Antibody variants against a Stappia HdeA/HdeB family protein

The target is an HdeA/HdeB family protein from Stappia: MICRTMIAAATGLVLSASSLLAMPDASTMKRLETVAFYIGAIDHCRIDVETDRLEAYFLKYDALEPVTWGAVERAMSQGAFIRHQPGSSHCGLVERIMRAEGIID

The starting antibody Fv, numbered sequentially along each chain, is: VH: EVQLVESGAEVKKPGSSVKVSCKASGGTISRLTVSWVRQAPGQGLEWMGRIVVIIGITRYAQKFQGRVTITADESTSTAYMELSSLRSEDTAVYYCARSSSHTPPGFPPYWGQGTTVTVSS VL: QSALTQPASVSGSLGQSVTISCTGTSSEIGGYRYISWYQQHPGKAPNLMIYDSNRASGVSNRFSGSKSGNTASLTISGLQAEDEADYYCSSDRFLSAEVFGGGTKLTVL

A model of the two together, with the target as the first chain:
Amino acid sequence: MICRTMIAAATGLVLSASSLLAMPDASTMKRLETVAFYIGAIDHCRIDVETDRLEAYFLKYDALEPVTWGAVERAMSQGAFIRHQPGSSHCGLVERIMRAEGIID
Amino acid sequence: EVQLVESGAEVKKPGSSVKVSCKASGGTISRLTVSWVRQAPGQGLEWMGRIVVIIGITRYAQKFQGRVTITADESTSTAYMELSSLRSEDTAVYYCARSSSHTPPGFPPYWGQGTTVTVSS
Amino acid sequence: QSALTQPASVSGSLGQSVTISCTGTSSEIGGYRYISWYQQHPGKAPNLMIYDSNRASGVSNRFSGSKSGNTASLTISGLQAEDEADYYCSSDRFLSAEVFGGGTKLTVL
Repeated sequence: MICRTMIAAATGLVLSASSLLAMPDASTMKRLETVAFYIGAIDHCRIDVETDRLEAYFLKYDALEPVTWGAVERAMSQGAFIRHQPGSSHCGLVERIMRAEGIID
Repeated sequence: EVQLVESGAEVKKPGSSVKVSCKASGGTISRLTVSWVRQAPGQGLEWMGRIVVIIGITRYAQKFQGRVTITADESTSTAYMELSSLRSEDTAVYYCARSSSHTPPGFPPYWGQGTTVTVSS
Repeated sequence: QSALTQPASVSGSLGQSVTISCTGTSSEIGGYRYISWYQQHPGKAPNLMIYDSNRASGVSNRFSGSKSGNTASLTISGLQAEDEADYYCSSDRFLSAEVFGGGTKLTVL
């Protein structure tokens, strides 16, 4: 079932575009898989990530649930497969995504 | 079948360091979470830390923070644990192990045979 | 860092059942934490018996794990001489520190 919170509806709707992005489990899963792909690169990009912050991120999205974890692990494996050099444009993107998701400062 | 084979026994002086290796055979270490657990003579199991190899993230027990370093080399399927500033209290058998709590159901945990480290003057 | 509490020893006769307890705080036993049980014979590496409520591959159905409140329990039914060993519980969560109990020596009479 698609959750359509683009409502649209009410007055003041401009208020919360981000609420629409937090809608169905499928949307959350897609975000997790995308971010996990870039998490897979943190080691070869030499990005220092505090373990507590990464754990908090996974808990926020219920990523440690067994079914969810399988997809997350696969995504991280894909992101780790082609190794990029620290300082490359790819590793720069990884770093920006880690900041945007609150995983690093 | 995956086997974890640890490096040989070591005798060390106080103040020195030891580095124990743990090589996986029959599989790849890149998908493993490797834990290090020690056991002093006549004592229980004591968790030291772990590495999630795919992302290089480590967690150490607070007791060992600052003295322990856990690393992995995927090209040789080998994990390492280095303990510095050794004391006589660090005399123990050191095990590497793969924890099932970090993998989907159906991954049996594997333990190395243990490495005896003796710290004496 | 916290430790899980286990009785130092338990005993039972051949063919009987025994239960080994493992008690911690709600943060050690609850949440996404998996409670595991390990068996260790003298001179050997520990061996995983139970993870959460599941038996590890090849483990006899005489072994079962359960959890209620802040206490996890390992039950061994139909005791055999080979069950005489040390048993450890542990609490683990991905990326968190693992915590072991102090161990329980099981004696089979």

Every structure and binding outcome described here is computed rather than measured.

1. Is the interaction with the target likely to be reinforced by light-chain Tyr34→Arg? Prediction: yes, likely reinforced. In CDR-L1, the tyrosine only grazes target Leu64 and Pro66. Arginine, a long and flexible hydrogen-bond donor, reaches the backbone of target Leu64, which may account for the gain. This candidate becomes the template, the best design so far and the basis for further changes.

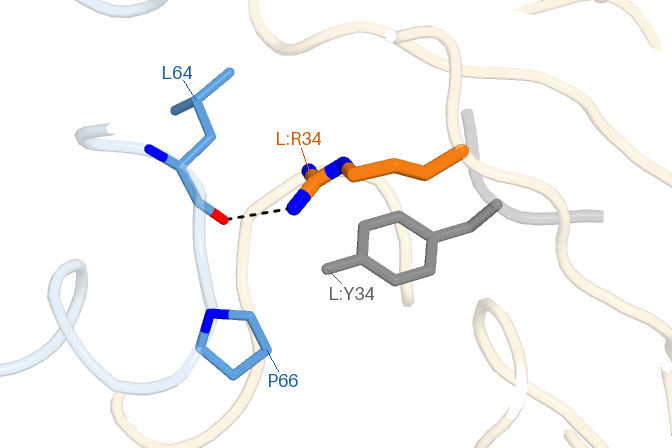
Light-chain Tyr34→Arg, with the old side chain in gray, the new one in orange, and target Leu64 and Pro66 in blue. The close-ups each come from a single predicted structure, whose polar contacts are dashed; a bond that most other predictions lack is treated as absent in the text.

2. What does heavy-chain Ile55→Asn do to the strength of the complex? Prediction: it weakens it greatly. This CDR-H2 isoleucine rests against Ile39 and Ile42 on a target helix. The candidate cannot be placed reliably on the target, so its contacts are unknown, but a polar amide probably suits that hydrophobic patch poorly.

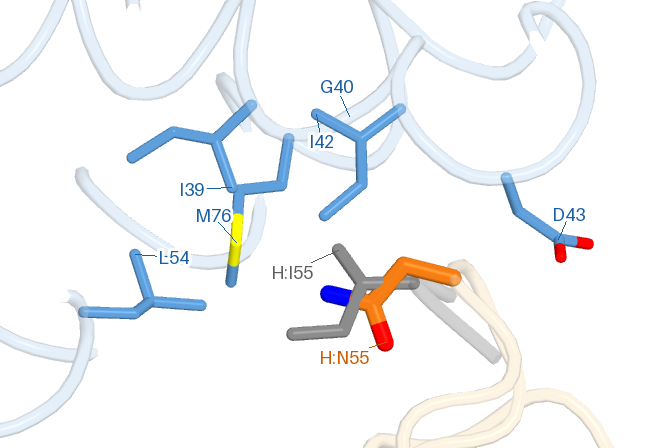
Heavy-chain Ile55→Asn, overlaid on the template's pose near target Ile39, Ile42 and Met76.

3. Does light-chain Leu95→Lys improve complementarity at the interface? Prediction: no, binding worsens sharply. The CDR-L3 leucine lies against target Thr51, Leu54 and Glu55, with a backbone hydrogen bond to Glu55. Lysine yields no dependable model of the complex. Despite the nearby glutamate, the cost of partly burying a charge may be too high.

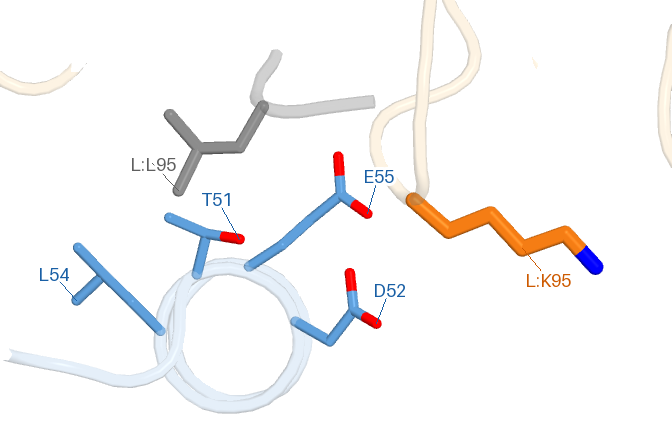
Light-chain Leu95→Lys, overlaid on the template's pose near target Thr51, Leu54 and Glu55.

4. Relative to the template, is the light-chain Phe94→Tyr candidate a tighter or a looser binder? Prediction: tighter. In CDR-L3, phenylalanine touches target Phe58, Leu64 and Trp69, and tyrosine keeps Leu64 and Trp69. The added hydroxyl has no evident partner, so the benefit may be indirect: heavy-chain Ile55, Ile57 and Thr58 gain contacts with target Met76, Ile42 and Thr51, respectively, though some others lapse. The template takes on Tyr94.

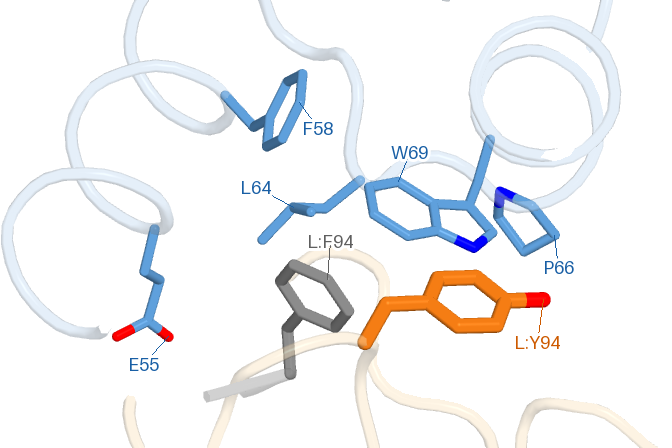
Light-chain Phe94→Tyr beside target Phe58, Leu64 and Trp69.

5. What would you expect light-chain Arg34→Tyr to do to the strength of binding, if anything? Prediction: probably weaken it greatly. Neither residue holds a steady contact with the target in this comparison, so the contacts do not explain the loss. The result agrees with candidate 1 in favoring arginine, which stays, but suggests that the hydrogen bond seen there is not the whole reason.

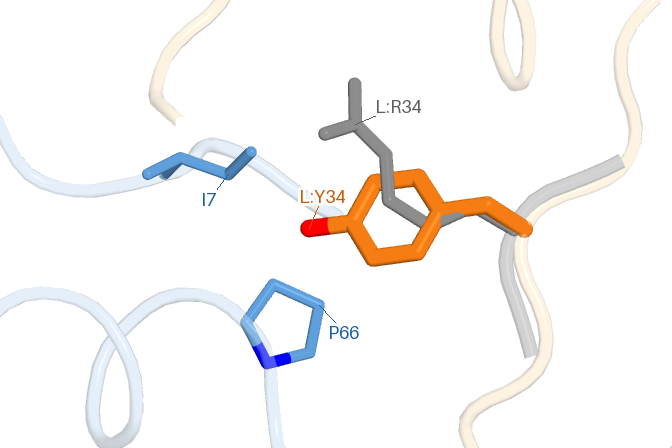
Light-chain Arg34→Tyr, shown with target Ile7 and Pro66.

6. How would you describe the impact on binding of heavy-chain Ile54→Ser + Ile55→Asp + Gly56→Asn + light-chain Leu95→Trp? Prediction: strongly negative, most likely. In the template, the isoleucines together cover target Ile39, Gly40, Ile42 and Met76, the glycine brushes target Asp43, and the leucine meets target Leu54, Glu55, Phe58 and Trp69. The candidate has no trustworthy placement. Lost hydrophobic surface in CDR-H2 and crowding by tryptophan are both plausible causes, but they cannot be separated.

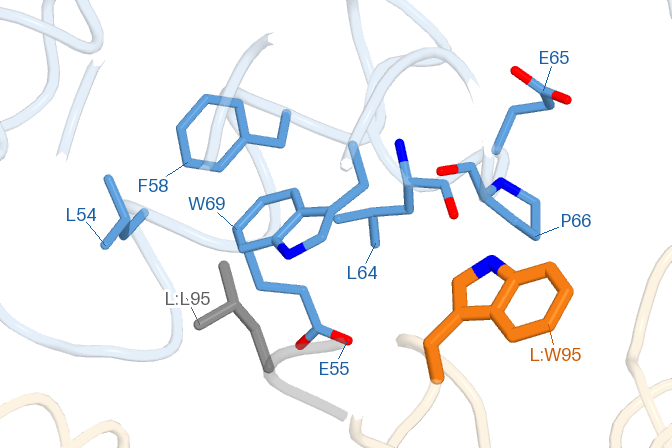
Light-chain Leu95→Trp, overlaid on the template's pose near target Leu54, Glu55, Phe58 and Trp69.

7. Is the interaction likely to be reinforced by light-chain Tyr32→Ile? Prediction: no, likely undermined severely. The CDR-L1 tyrosine lies against target Ala22, Asp62, Leu64 and Glu65, whereas isoleucine reaches only target Leu59. The antibody shifts, and heavy-chain Arg59 loses its salt bridge to target Glu55. A shorter, nonpolar side chain seems ill suited to this acidic target loop.

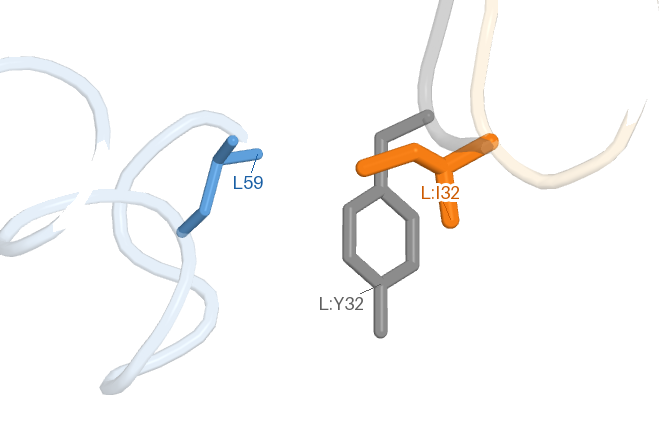
Light-chain Tyr32→Ile near target Leu59, with the template overlaid on the new pose.

8. What does light-chain Tyr32→Arg + Arg33→Tyr + Tyr94→Phe + Leu95→Phe do to the strength of the complex? Prediction: it weakens it greatly. Light-chain Arg32 trades the tyrosine's packing for a salt bridge to target Asp62 and a hydrogen bond to the backbone of target Leu59, while position 33 has no steady contact before or after. Both phenylalanines touch target Glu55 and Phe58, but the heavy-chain contacts gained in candidate 4 disappear. Attractive local contacts can thus accompany a poorer result, and no single change can be blamed. The template stands.

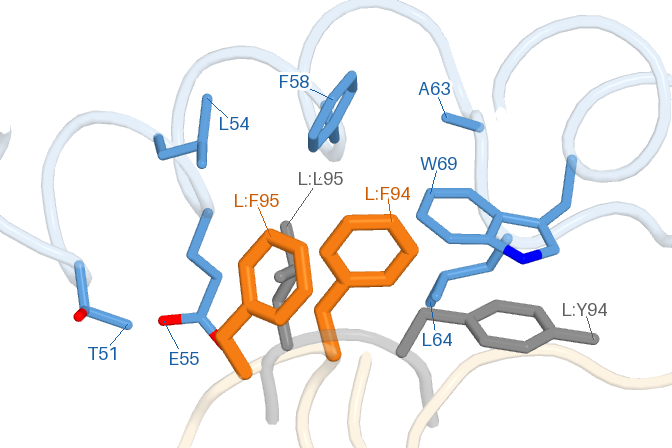
Light-chain Tyr94→Phe + Leu95→Phe beside target Leu54, Glu55, Phe58, Leu64 and Trp69.

9. Does heavy-chain Gly56→Asn + Pro104→Met + light-chain Tyr32→Arg + Tyr94→Phe improve complementarity at the interface? Prediction: yes, binding improves. Heavy-chain Asn56 hydrogen-bonds to target Asp43, which glycine scarcely reaches, and Met104 in CDR-H3 meets target Pro66, where proline has no steady contact. Light-chain Arg32 replaces ring packing with salt bridges to target Asp62 and Glu65 and a hydrogen bond to the backbone of target Leu59, while light-chain Phe94 regains target Phe58. Heavy-chain Arg31 also pairs with target Glu73. Better matching of the acidic surface may help, although no change is isolated. All four enter the template.

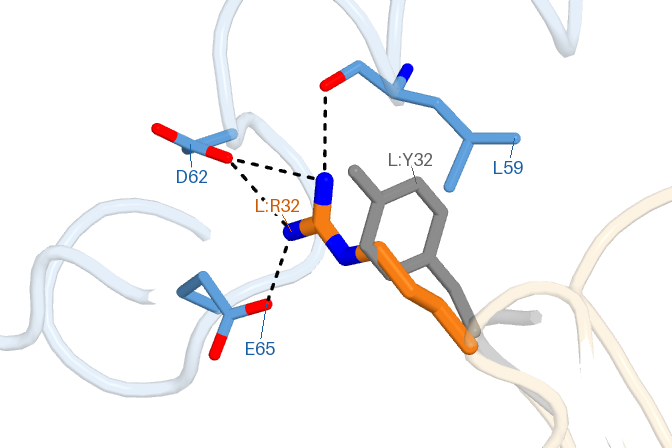
Light-chain Tyr32→Arg near target Leu59, Asp62 and Glu65, with the previous template overlaid on the new pose.

10. Relative to the template, is the light-chain Ser96→Tyr candidate a tighter or a looser binder? Prediction: much looser. This CDR-L3 serine hydrogen-bonds to target Glu55 through both backbone and side chain. Tyrosine keeps the backbone bond and leans on the glutamate but loses the side-chain bond, probably because its hydroxyl sits too far out. Light-chain Arg32 and Arg93 also lose contacts with target Leu59.

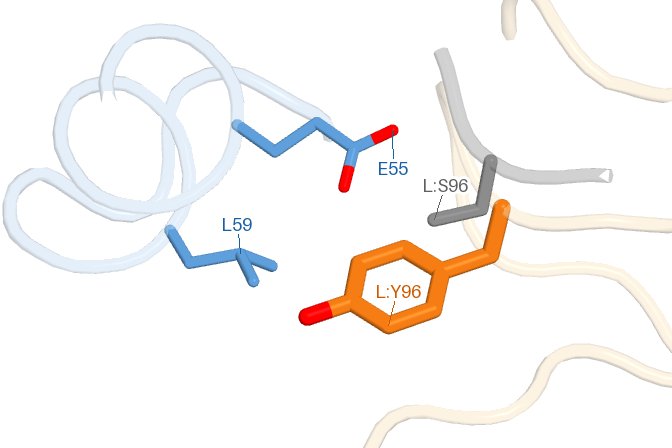
Light-chain Ser96→Tyr beside target Glu55 and Leu59.

11. What would you expect light-chain Arg32→Gly to do to binding, if anything? Prediction: probably weaken it. Glycine gives up the salt bridges to target Asp62 and Glu65, along with the packing and hydrogen bond at target Leu59. This suggests that the arginine side chain contributes, though it does not show that arginine beats the earlier tyrosine.

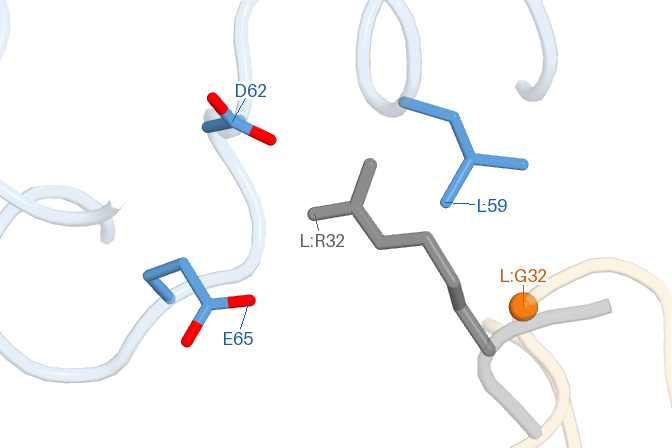
Light-chain Arg32→Gly beside target Leu59, Asp62 and Glu65.

12. How would you describe the impact of heavy-chain Pro109→Val on binding? Prediction: positive, most likely. Neither residue at this CDR-H3 position steadily touches the target. Elsewhere in the loop, heavy-chain His102 settles against target Glu73, and heavy-chain Met104 gains a backbone hydrogen bond to target Trp69. Removing proline's rigid ring may let the loop fit better. Val109 joins the template.

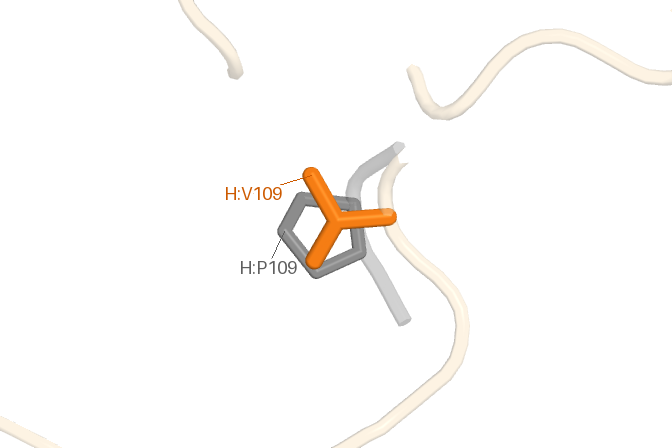
Heavy-chain Pro109→Val, with no target residue near enough to be drawn.

13. Is the interaction likely to be reinforced by light-chain Arg93→Lys? Prediction: no, likely undermined. In CDR-L3, both residues touch target Glu55 and Leu59 and form a salt bridge with Glu55, so the local contacts do not explain the difference. The lost backbone bond between heavy-chain Met104 and target Trp69 may play a part. Keeping the charge is apparently not enough.

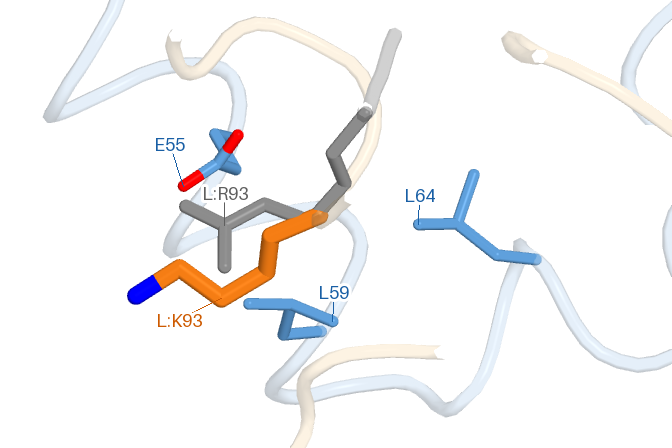
Light-chain Arg93→Lys beside target Glu55, Leu59 and Leu64.

14. What does heavy-chain Met104→Pro do to the strength of the complex? Prediction: it weakens it. Proline touches target Pro66 but lacks methionine's backbone hydrogen bond to target Trp69. Heavy-chain His102 also loses its packing and hydrogen bond with target Glu73, suggesting that CDR-H3 sits less well.

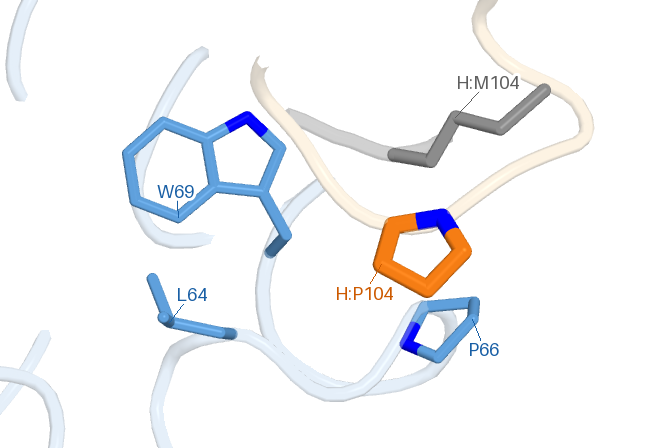
Heavy-chain Met104→Pro beside target Leu64, Pro66 and Trp69.

15. Does heavy-chain Met104→Trp improve complementarity at the interface? Prediction: no, binding worsens. Tryptophan likewise exchanges the bond to target Trp69 for contact with target Pro66, and heavy-chain His102 again lets go of target Glu73. Proline's unusual backbone cannot explain both results. A flexible, unbranched side chain may accommodate the loop better than either ring.

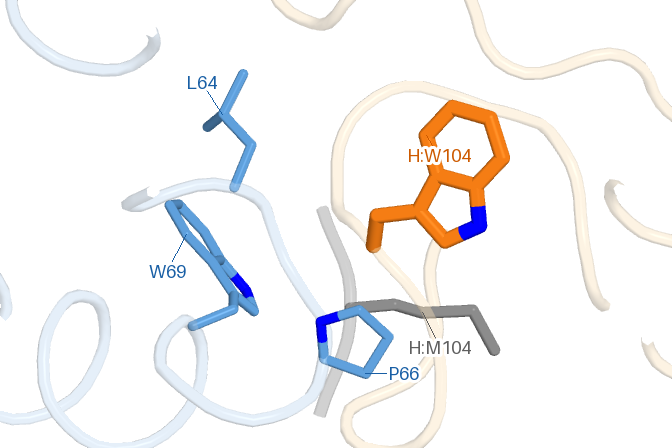
Heavy-chain Met104→Trp beside target Leu64, Pro66 and Trp69.

16. Relative to the template, is the heavy-chain Arg31→Ser candidate a tighter or a looser binder? Prediction: looser. The CDR-H1 arginine forms a salt bridge with target Glu73 and rests on target Ser77. Serine only skims Glu73, and seems to lack the reach and charge this site favors. CDR-H3 also loses contacts with target Glu73 and Trp69, and the template keeps arginine.

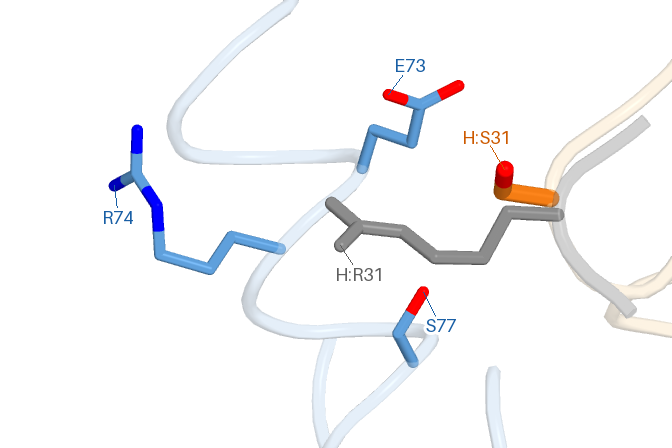
Heavy-chain Arg31→Ser beside target Glu73, Arg74 and Ser77.

The best design overall is candidate 12, which has a confidently modelled interface and is predicted to bind far better than the start. It carries heavy-chain Gly56→Asn + Pro104→Met + Pro109→Val and light-chain Tyr32→Arg + Tyr34→Arg.

Its sequence is: VH: EVQLVESGAEVKKPGSSVKVSCKASGGTISRLTVSWVRQAPGQGLEWMGRIVVIINITRYAQKFQGRVTITADESTSTAYMELSSLRSEDTAVYYCARSSSHTMPGFPVYWGQGTTVTVSS VL: QSALTQPASVSGSLGQSVTISCTGTSSEIGGRRRISWYQQHPGKAPNLMIYDSNRASGVSNRFSGSKSGNTASLTISGLQAEDEADYYCSSDRFLSAEVFGGGTKLTVL

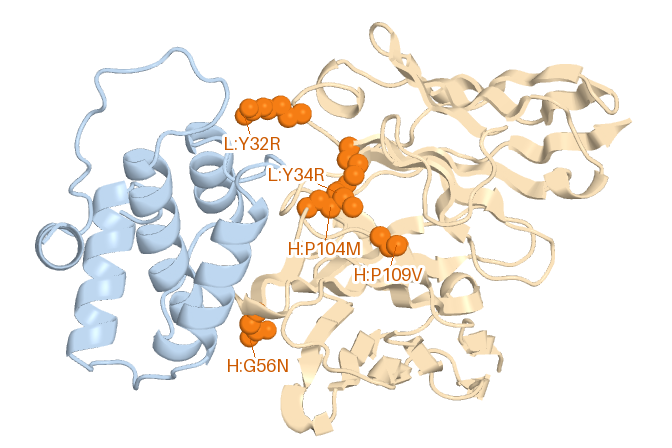
The final complex, with the target in pale blue, the binder in pale orange, and side chains that differ from the start as orange spheres.

Against this target, the predictions favor positive charges and hydrogen-bond donors facing the acidic residues. Heavy-chain Arg31 and His102 meet target Glu73, light-chain Arg32 meets target Asp62, and light-chain Arg93 and the small Ser96 share target Glu55. Heavy-chain Asn56 and Arg59 engage target Asp43 and Asp52, respectively, though neither is tested alone.

On the nonpolar patches, they favor hydrophobic side chains: heavy-chain Ile54 and Ile55 against target Met76 and Ile39, light-chain Leu95 against target Leu54, and an aromatic ring at light-chain 94 against target Leu64 and Trp69. The best design has phenylalanine there, although tyrosine does better in the only direct comparison. They also favor heavy-chain Met104 and Val109, perhaps for the shape of CDR-H3, and light-chain Arg34, despite its lack of a lasting contact.

The predictions argue against asparagine at heavy-chain 55 and lysine at light-chain 95, where polarity replaces hydrophobic packing, and against trimming heavy-chain Arg31 or light-chain Arg32 to a short, uncharged residue. They also disfavor tyrosine at light-chain 34 or 96, proline or tryptophan at heavy-chain 104, and even the conservative lysine at light-chain 93.